Nanobody variants against a DUF86 domain-containing protein

The target is a DUF86 domain-containing protein from a Desulfurococcaceae archaeon.

Target sequence: MSEVPVSCYSEALRLVKDAVDSYVKYRKDGRLSDLKHALASLLRSYVLLLEGRYLPELDLTNLASIALDKGIISRELYSDVVTANLILNGYLSSDLSFVEEVFNKLLDKLSKHDPYVSQQMYLFRY

Starting nanobody, numbered sequentially like the target: QVQLQESGGGLVQAGGSLRLSCTTSGLTDNILLISWFRQAPGEEREFVGAIVRVNDRTDYADSVKGRFTISRDNAKNTFYLQMNSLKTEDTAVYYCAALEYIPETGVLEYSYWGQGTQVTVSS

Computed backbone of the complex, before any changes:
């Protein structure tokens, strides 16, 4: 892994926690805005860990494009995120189980690629 | 310039089959979805189905599920709507459209439409 500043690791962990918290909130209230926020926060954490610097607020499709271009996610996972964004914006039928699966795939891959993040995610357990 | 052209429409008996083509040119990477719509006289335009360009995932309106299938041939830059078990209710002008992602705003919009092709299903 390339060196990432300690401040970037701290922010990436905050973004992972924010993503998980938003996902838990979505599971309780069913609000699509919370699911969308969860996905965006998780993708921002991915990019932050590999870029080592802050990114401006970007929409989900921009974040996914950056992640693909930098090799952070596979083309298959990029395609899944694009599809999830289309569902969340109402251009495909509401298959929220697919979107939930995409979130869990991203969370799982992040935990496997960074042992420090994996350890912190374990501490988020509820 | 992005262009879409439908073909393959015509007159067909109920229970029959027809395949529509949407021939495309100039598609950019920002075109995320190719969709089929239809419009009967005096009716609002109705979603029929769509295919996601990056992975070929498809979606269909409930009224056509199990009867209509969308596919593509990349060598011919063409998307197909295969229509089986046609009903008189399927009579309409069919349009293909391209959903564009606009990076500057993050907006998704059907920016490009074909001219339409008439499908008439007789009893």
């Amino acid at each position: 892994m390339s060196e990432v500043p300690v401040s970037c690791y701290s922010e990436a962990l905050r973004l992972v926690k924010d993503a998980v918290d938003s996902y838990v909130k979505y599971r309780k209230d069913g609000r699509l805005s919370d699911l969308k926020h969860a996905l965006a926060s998780l993708l921002r954490s991915y990019v932050l860990l590999l870029e080592g610097r802050y990114l401006p607020e970007l929409d989900l499709t921009n974040l996914a494009s950056i992640a693909l271009d930098k090799g952070i996610i596979s083309r298959e996972l990029y395609s899944d995120v694009v599809t999830a964004n289309l569902i969340l914006n109402g251009y495909l039928s509401s298959d929220l189980s697919f979107v939930e699966e995409v979130f869990n795939k991203l969370l799982d891959k992040l935990s496997k690629h960074d042992p420090y993040v994996s350890q912190q995610m374990y501490l988020f357990r509820y | 310039q992005v262009q879409l052209q439908e073909s393959g429409g015509g007159l067909v008996q109920a229970g029959g089959s027809l395949r529509l083509s949407c021939t495309t040119s100039g598609l950019t990477d920002n075109i995320l979805l190719i969709s089929w719509f239809r419009q009967a006289p005096g009716e609002e335009r109705e979603f029929v189905g769509a295919i996601v360009r990056v992975n070929d995932r498809t979606d269909y309106a409930d009224s056509v599920k199990g009867r209509f299938t969308i596919s593509r041939d990349n060598a011919k830059n063409t998307f197909y709507l295969q229509m089986n078990s046609l009903k008189t209710e399927d009579t309409a002008v069919y349009y293909c459209a391209a959903l564009e992602y606009i990076p500057e705003t993050g907006v998704l919009e059907y920016s490009y439409w074909g001219q339409g092709t008439q499908v008439t299903v007789s009893s």

However plausible they look, all the structures and binding effects here are computed, not measured.

1. Problem: Would the Arg57Gly variant be predicted to bind less well than the template (the best design so far, here the starting nanobody)? Solution: Yes, less well. Arg57, in CDR2, lies against target Thr83 and Phe98 and forms a salt bridge with target Asp95. Glycine keeps none of these contacts, and binder Leu108 also loses target Leu86. Leaving this patch uncovered probably explains the drop.

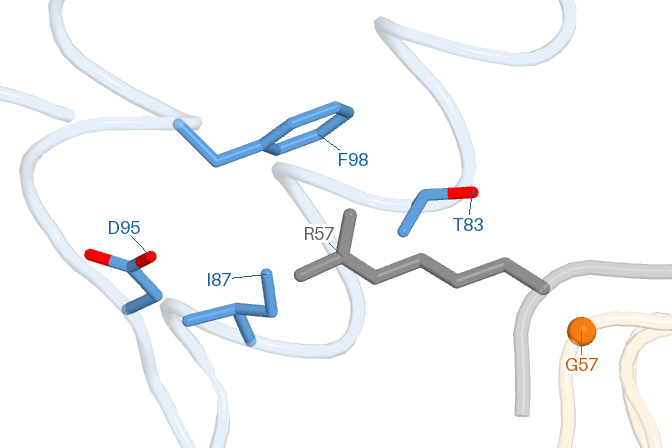
Arg57Gly beside target Thr83, Asp95 and Phe98, with the old side chain gray, the new residue orange and target residues blue. Here and below, any dashes link polar atoms that lie close in one sampled model; the description keeps to bonds found in a majority of the models.

2. Problem: Is Asp59Thr with Pro103Tyr something I'd regret ordering, going by predicted binding? Solution: Not really; it is about unchanged. In CDR2, Thr59 keeps aspartate's two hydrogen bonds to target Ser93 and its packing against target Leu92, suggesting that a short polar side chain can serve without a charge. In CDR3, Tyr103 rests on target Asn62, which proline only grazes, but binder Arg57 loses its salt bridge. The template stays.

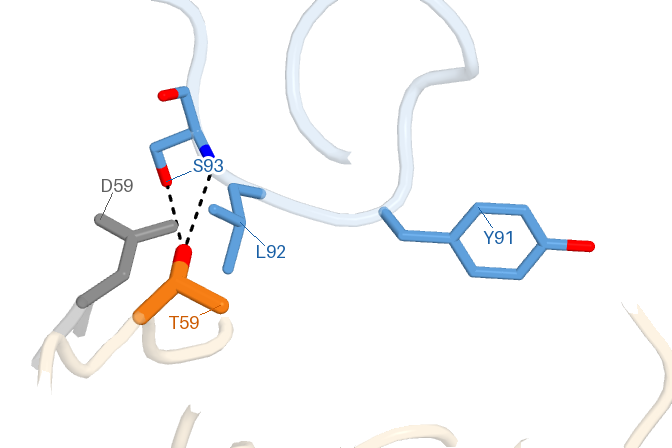
Asp59Thr beside target Tyr91, Leu92 and Ser93.

3. Problem: What happens to predicted binding if we go with Glu104Arg and Leu108Pro? Solution: Nothing much, so the template stays. Neither residue at CDR3 position 104 makes a lasting target contact. Pro108 gives up leucine's contacts with target Leu86 and Asn89, but keeps the packing and backbone hydrogen bond with target Tyr91, which may be enough to hold the loop.

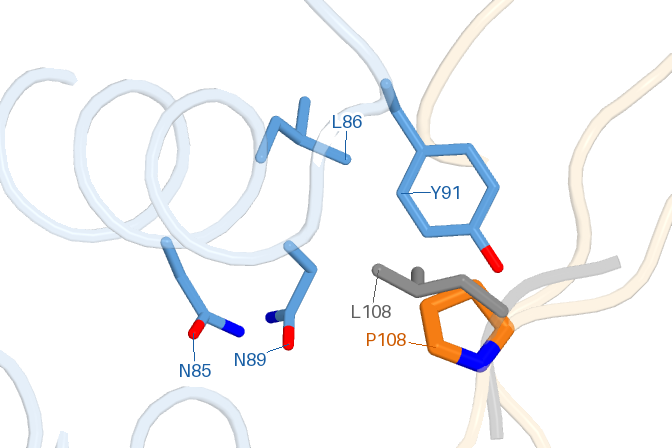
Leu108Pro beside target Leu86, Asn89 and Tyr91.

4. Problem: Would the Leu32Pro, Leu108Ile variant be expected to bind less well than the template? Solution: No, about as well, and neither mutation is kept. Ile108 preserves leucine's contacts except the one with target Leu86. In CDR1, where Leu32 only brushes target Val82, Pro32 and its neighbor Leu33 now meet that same Leu86, perhaps compensating.

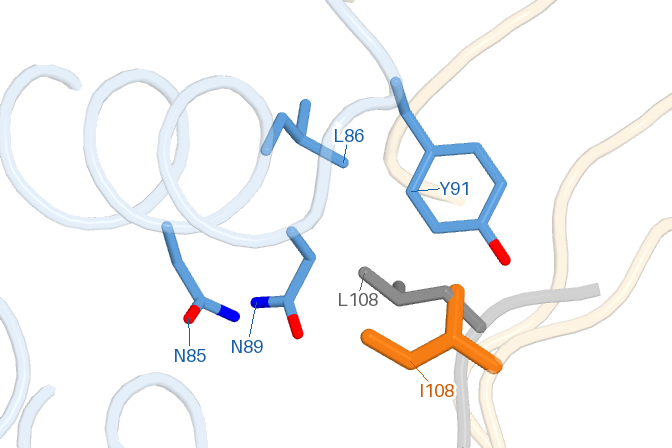
Leu108Ile beside target Leu86, Asn89 and Tyr91.

5. Problem: Going by the prediction, would I regret ordering Tyr101Trp with Gly106Asn? Solution: Not really; binding is roughly level, and the template stays. In CDR3, Trp101 still covers target Thr61 and Asn62, but loses tyrosine's hydrogen bonds to target Asp59 and Asn62. Asn106 takes over the packing against that Asp59, which glycine hardly reaches, and may offset the loss.

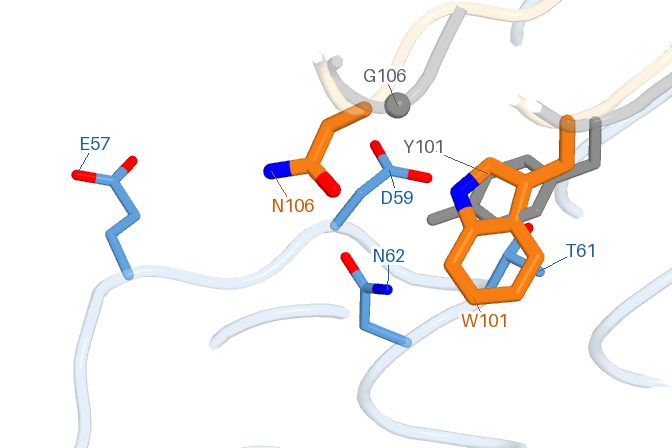
Tyr101Trp and Gly106Asn beside target Asp59, Thr61 and Asn62.

6. Problem: What happens to modelled binding with Leu32Tyr and Pro103Arg? Solution: It hardly moves, and neither is kept. Tyr32 reaches target Thr61, but binder Tyr101 loses that same residue, so the contact merely changes hands. Arg103, like proline, only skims target Asn62.

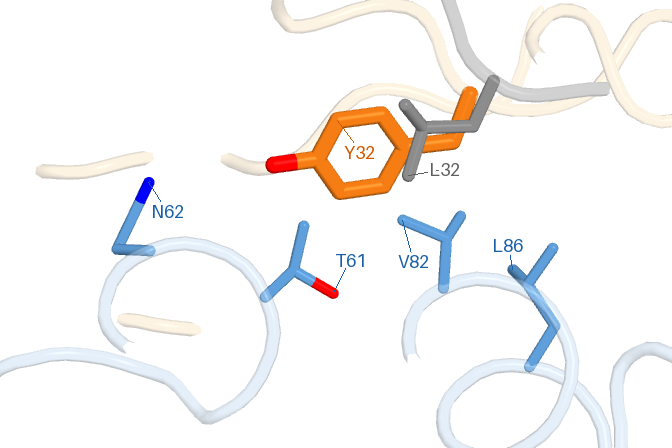
Leu32Tyr beside target Thr61, Val82 and Leu86.

7. Problem: Would the Leu108Tyr variant be predicted to bind less well than the template? Solution: No, it would bind better. Tyrosine keeps leucine's packing against target Leu86, Asn89 and Tyr91. It loses the backbone hydrogen bond to Tyr91 but gains hydrogen bonds to target Thr61 and Asn85. A larger ring with a polar tip seems to suit this partly greasy, partly polar site. This variant becomes the template.

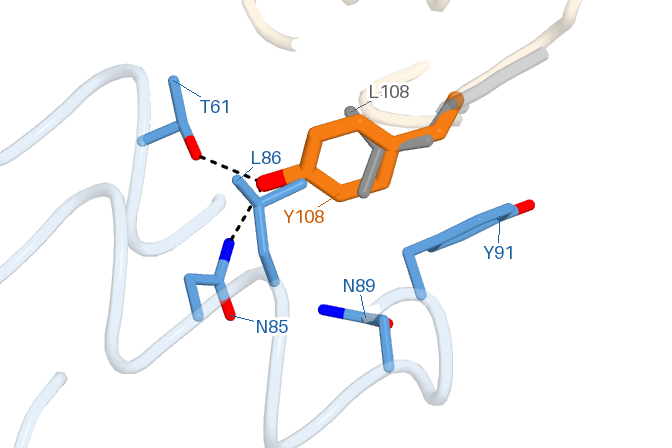
Leu108Tyr among target Thr61, Asn85, Leu86, Asn89 and Tyr91.

8. Problem: Is Tyr101Lys with Tyr110Val an order I'd regret, in terms of predicted binding? Solution: Probably; it gets far worse. Lys101 forms a salt bridge with target Asp59 and still hydrogen-bonds to target Asn62, but loses the ring's packing against that residue and target Thr61. Val110, also in CDR3, no longer reaches target Tyr91. The new charge pair apparently cannot replace two aromatic rings, though either mutation could dominate the loss.

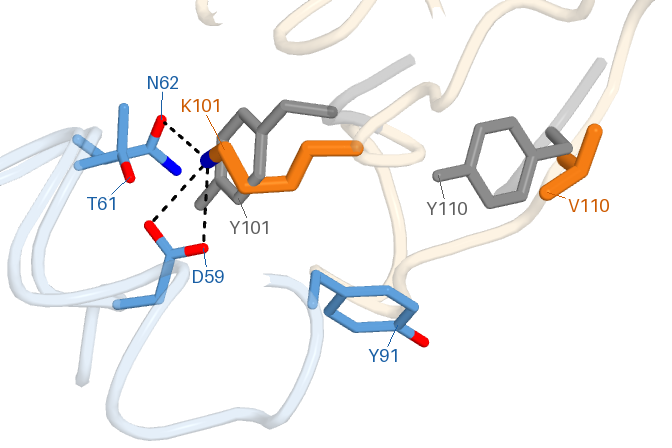
Tyr101Lys and Tyr110Val with target Asp59, Thr61, Asn62 and Tyr91.

9. Problem: What happens to predicted binding if we go with Tyr108Asn and Tyr110Ser? Solution: It gets much weaker. In the template both tyrosines press against target Tyr91, and small polar residues plausibly offer it too little surface. The variant has no reliably modelled binding position, so its contacts cannot confirm this.

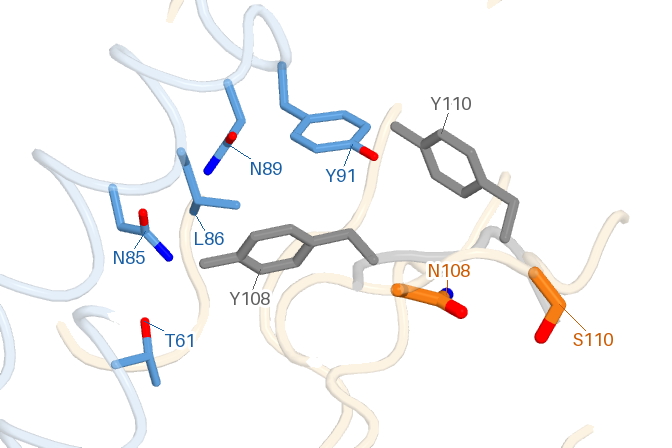
Tyr108Asn and Tyr110Ser with target Asn85, Leu86, Asn89 and Tyr91.

10. Problem: Would the Asp59Gln variant be expected to bind less well than the template? Solution: Yes, far less well. Glutamine still lies against target Leu92 and Ser93 and bonds to the serine's backbone, but misses the second hydrogen bond to Ser93, which aspartate and threonine both make. It may be too long for that geometry. Binder Tyr101 also loses its hydrogen bond to target Asp59, while Tyr108 gains one. These modest changes only partly explain so large a drop.

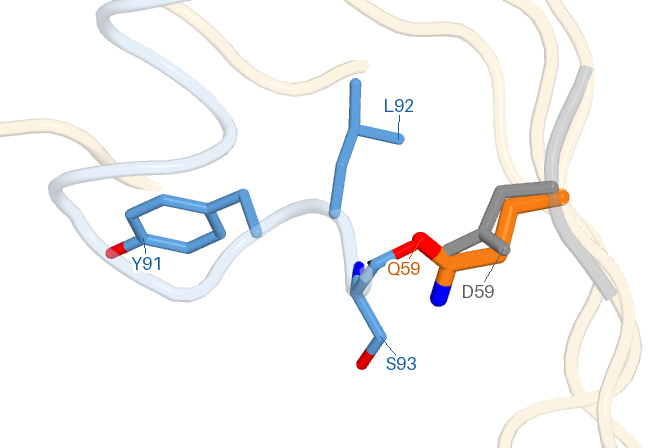
Asp59Gln beside target Tyr91, Leu92 and Ser93.

11. Problem: Would the predictions make me regret ordering Val52Trp with Val54Thr? Solution: Probably; binding gets much worse, and no dependable complex emerges. In the template's CDR2, Val52 sits against target Leu86 and Leu92, and Val54 against target Ser79 and Val82. Tryptophan may crowd this hydrophobic surface, and threonine's hydroxyl may suit it poorly, but the effects cannot be separated.

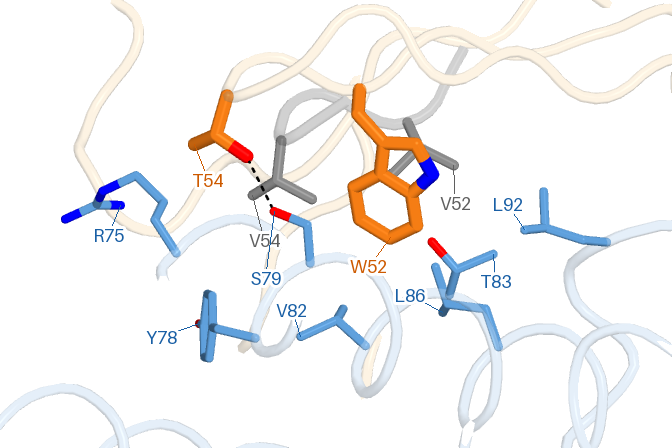
Val52Trp and Val54Thr with target Ser79, Val82, Leu86 and Leu92.

12. Problem: What happens to computed binding with Leu32His and Arg57Met? Solution: It improves. His32 keeps leucine's contact in this template, target Val82, and adds target Leu86. Met57 gives up the salt bridge with target Asp95 but lies against both target Thr83 and Phe98, where the template's arginine meets only Thr83. Together with the glycine result, this suggests that packing matters more than charge at 57. Binder Tyr108 loses its hydrogen bond to target Thr61. Both mutations join the template, with neither one's share isolated.

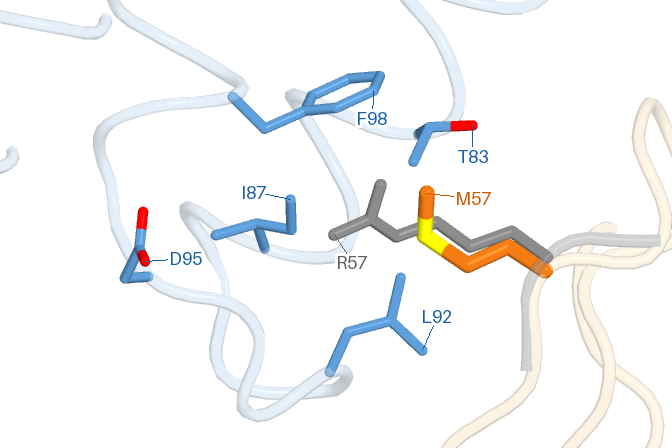
Arg57Met beside target Thr83, Asp95 and Phe98.

13. Problem: Would the His32Leu, Tyr108Leu variant be predicted to bind less well than the template? Solution: Yes, less well. Leu32 touches the same target residues as histidine. Leu108 keeps the packing and regains the backbone hydrogen bond to target Tyr91, but loses tyrosine's bond to target Asn85. Since Leu108Tyr helps on its own, reversing it is the likelier cause, although position 32 may contribute.

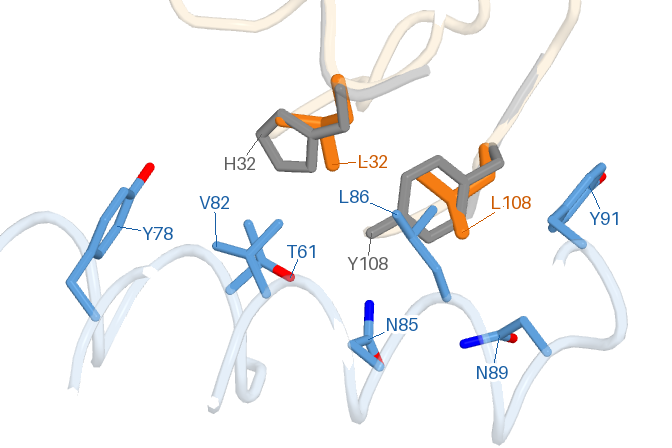
Tyr108Leu and His32Leu with target Val82, Asn85, Leu86 and Tyr91.

14. Problem: Is Pro103Arg with Gly106Lys something I'd regret ordering, going by predicted binding? Solution: No, it improves binding. Where proline and glycine make only glancing contact, Arg103 packs against target Asn62 and hydrogen-bonds to it through the backbone, while Lys106 lies against target Asp59. Positive charge may suit that acidic loop, though no salt bridge appears. Binder Tyr101 lets go of Asn62, and Tyr108 trades its hydrogen bond to target Asn85 for packing. Arg103 brings no gain in variant 6, so credit stays with the pair, and both enter the template.

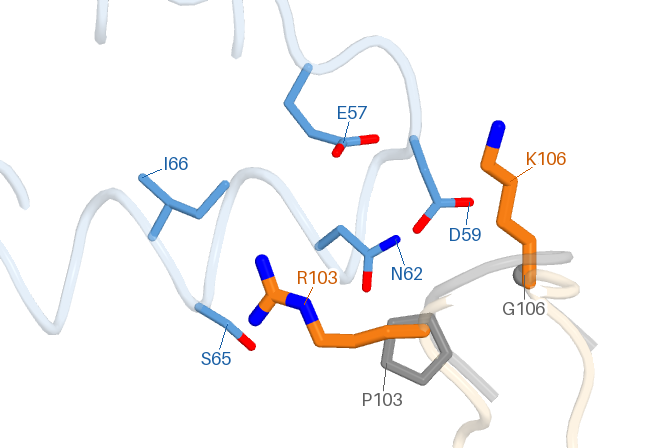
Pro103Arg and Gly106Lys beside target Glu57, Asp59 and Asn62.

15. Problem: What happens to predicted binding if we go with Leu33Val and Arg103His? Solution: It weakens sharply. Val33 still touches target Leu86, and His103 keeps arginine's contacts with target Asn62, even adding a hydrogen bond, so the mutated residues' contacts do not explain the result. The trouble may be indirect: binder His32, Val54 and Tyr101 lose packing against target Leu86, Val82 and Asp59, respectively.

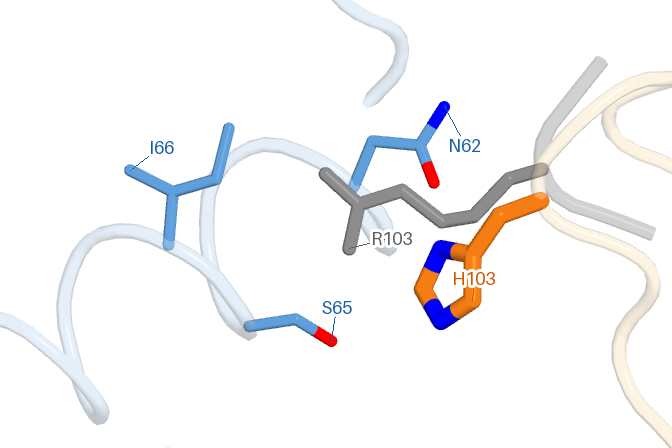
Arg103His beside target Asn62, Ser65 and Ile66.

16. Problem: Would the Tyr101Gly, Tyr108Glu variant be expected to bind less well than the template? Solution: Yes, less well. Tyr101 holds target Asp59 and Thr61, and Tyr108 spans target Asn85, Leu86, Asn89 and Tyr91; neither replacement keeps a steady contact. The nanobody shifts, its Arg103 leaving target Asn62 and its Ile102 settling against target Asn85 and Leu86. The two rings probably help fix its orientation.

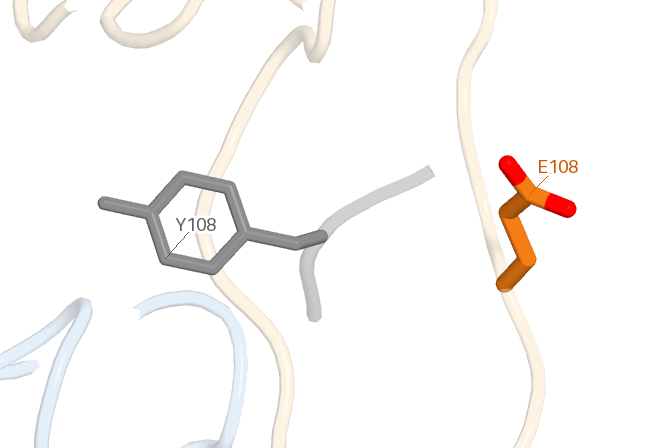
Tyr108Glu, with the old binder laid onto the new pose and no target residue near enough to draw.

17. Problem: Judging by the prediction, would I regret ordering Asp29Gly with Leu99Phe? Solution: Probably; binding gets worse. CDR1 position 29 only grazes target Tyr78 either way, and Phe99 in CDR3 meets target Tyr91 as leucine does. However, binder Tyr108 loses target Asn85 and Asn89, and His32 exchanges target Leu86 for a hydrogen bond to target Tyr78. The bulkier ring may disturb its neighbors, or glycine may loosen CDR1.

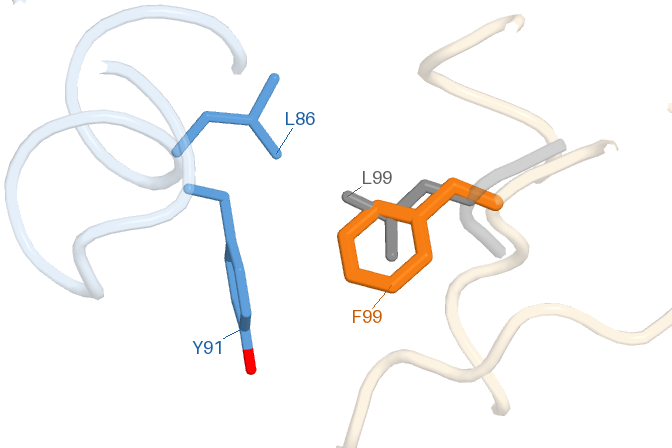
Leu99Phe beside target Leu86 and Tyr91.

18. Problem: What happens to modelled binding with Asp59Ile and Tyr110Pro? Solution: It becomes far weaker, and the variant cannot be placed reliably on the target. Isoleucine has no polar group to reproduce aspartate's hydrogen bonds to target Ser93. Proline removes the aromatic ring that lies against target Tyr91 and constrains the backbone. Either could be responsible.

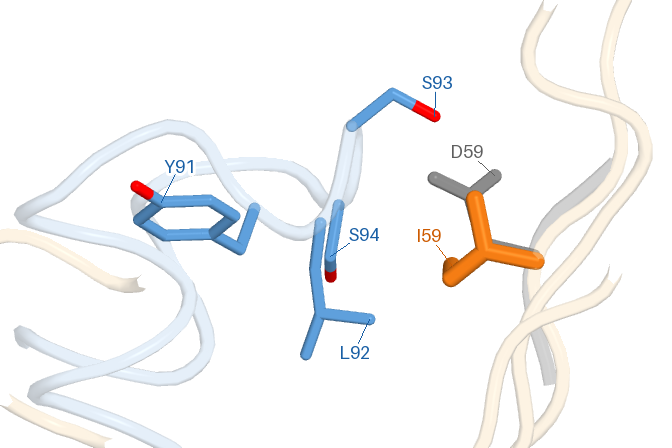
Asp59Ile, with the variant laid onto the earlier design's pose, beside target Tyr91, Leu92 and Ser93.

The best design is variant 14, carrying Leu32His, Arg57Met, Pro103Arg, Gly106Lys and Leu108Tyr. It is predicted to bind far better than the starting nanobody, and its interface is modelled with confidence.

Final sequence: QVQLQESGGGLVQAGGSLRLSCTTSGLTDNIHLISWFRQAPGEEREFVGAIVRVNDMTDYADSVKGRFTISRDNAKNTFYLQMNSLKTEDTAVYYCAALEYIRETKVYEYSYWGQGTQVTVSS

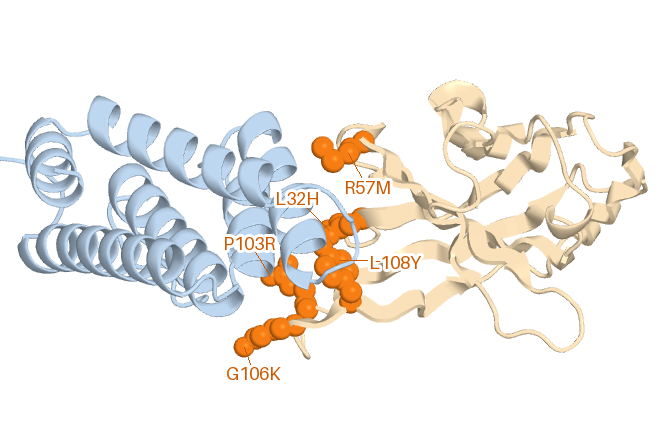
The whole final complex, with the target pale blue, the binder pale orange and the side chains that differ from the start as orange spheres.

The predictions favor a binder that covers the target's helical Val82 and Leu86 and its Tyr91 to Ser93 loop. Binder Tyr108, the only mutation to help on its own, is central, with Leu99 and Tyr110 joining it around target Tyr91. Compact hydrophobic residues at binder positions 33, 52 and 54, along with His32, cover the helical face. Position 57 appears to need a long side chain that reaches target Thr83 and Phe98, such as methionine, and position 59 a short polar one that makes both hydrogen bonds to target Ser93. Near target Asp59, Thr61 and Asn62, the predictions favor an aromatic residue at binder position 101 and the pair Arg103 and Lys106.

They disfavor glycine at binder position 57 and glutamine at 59. On the evidence of paired mutations, they also caution against extra bulk at 52 or 99, combining Val33 with His103, and stripping the aromatic rings from CDR3. Every variant lacking Tyr110 is predicted to bind far worse, although each carries a second mutation.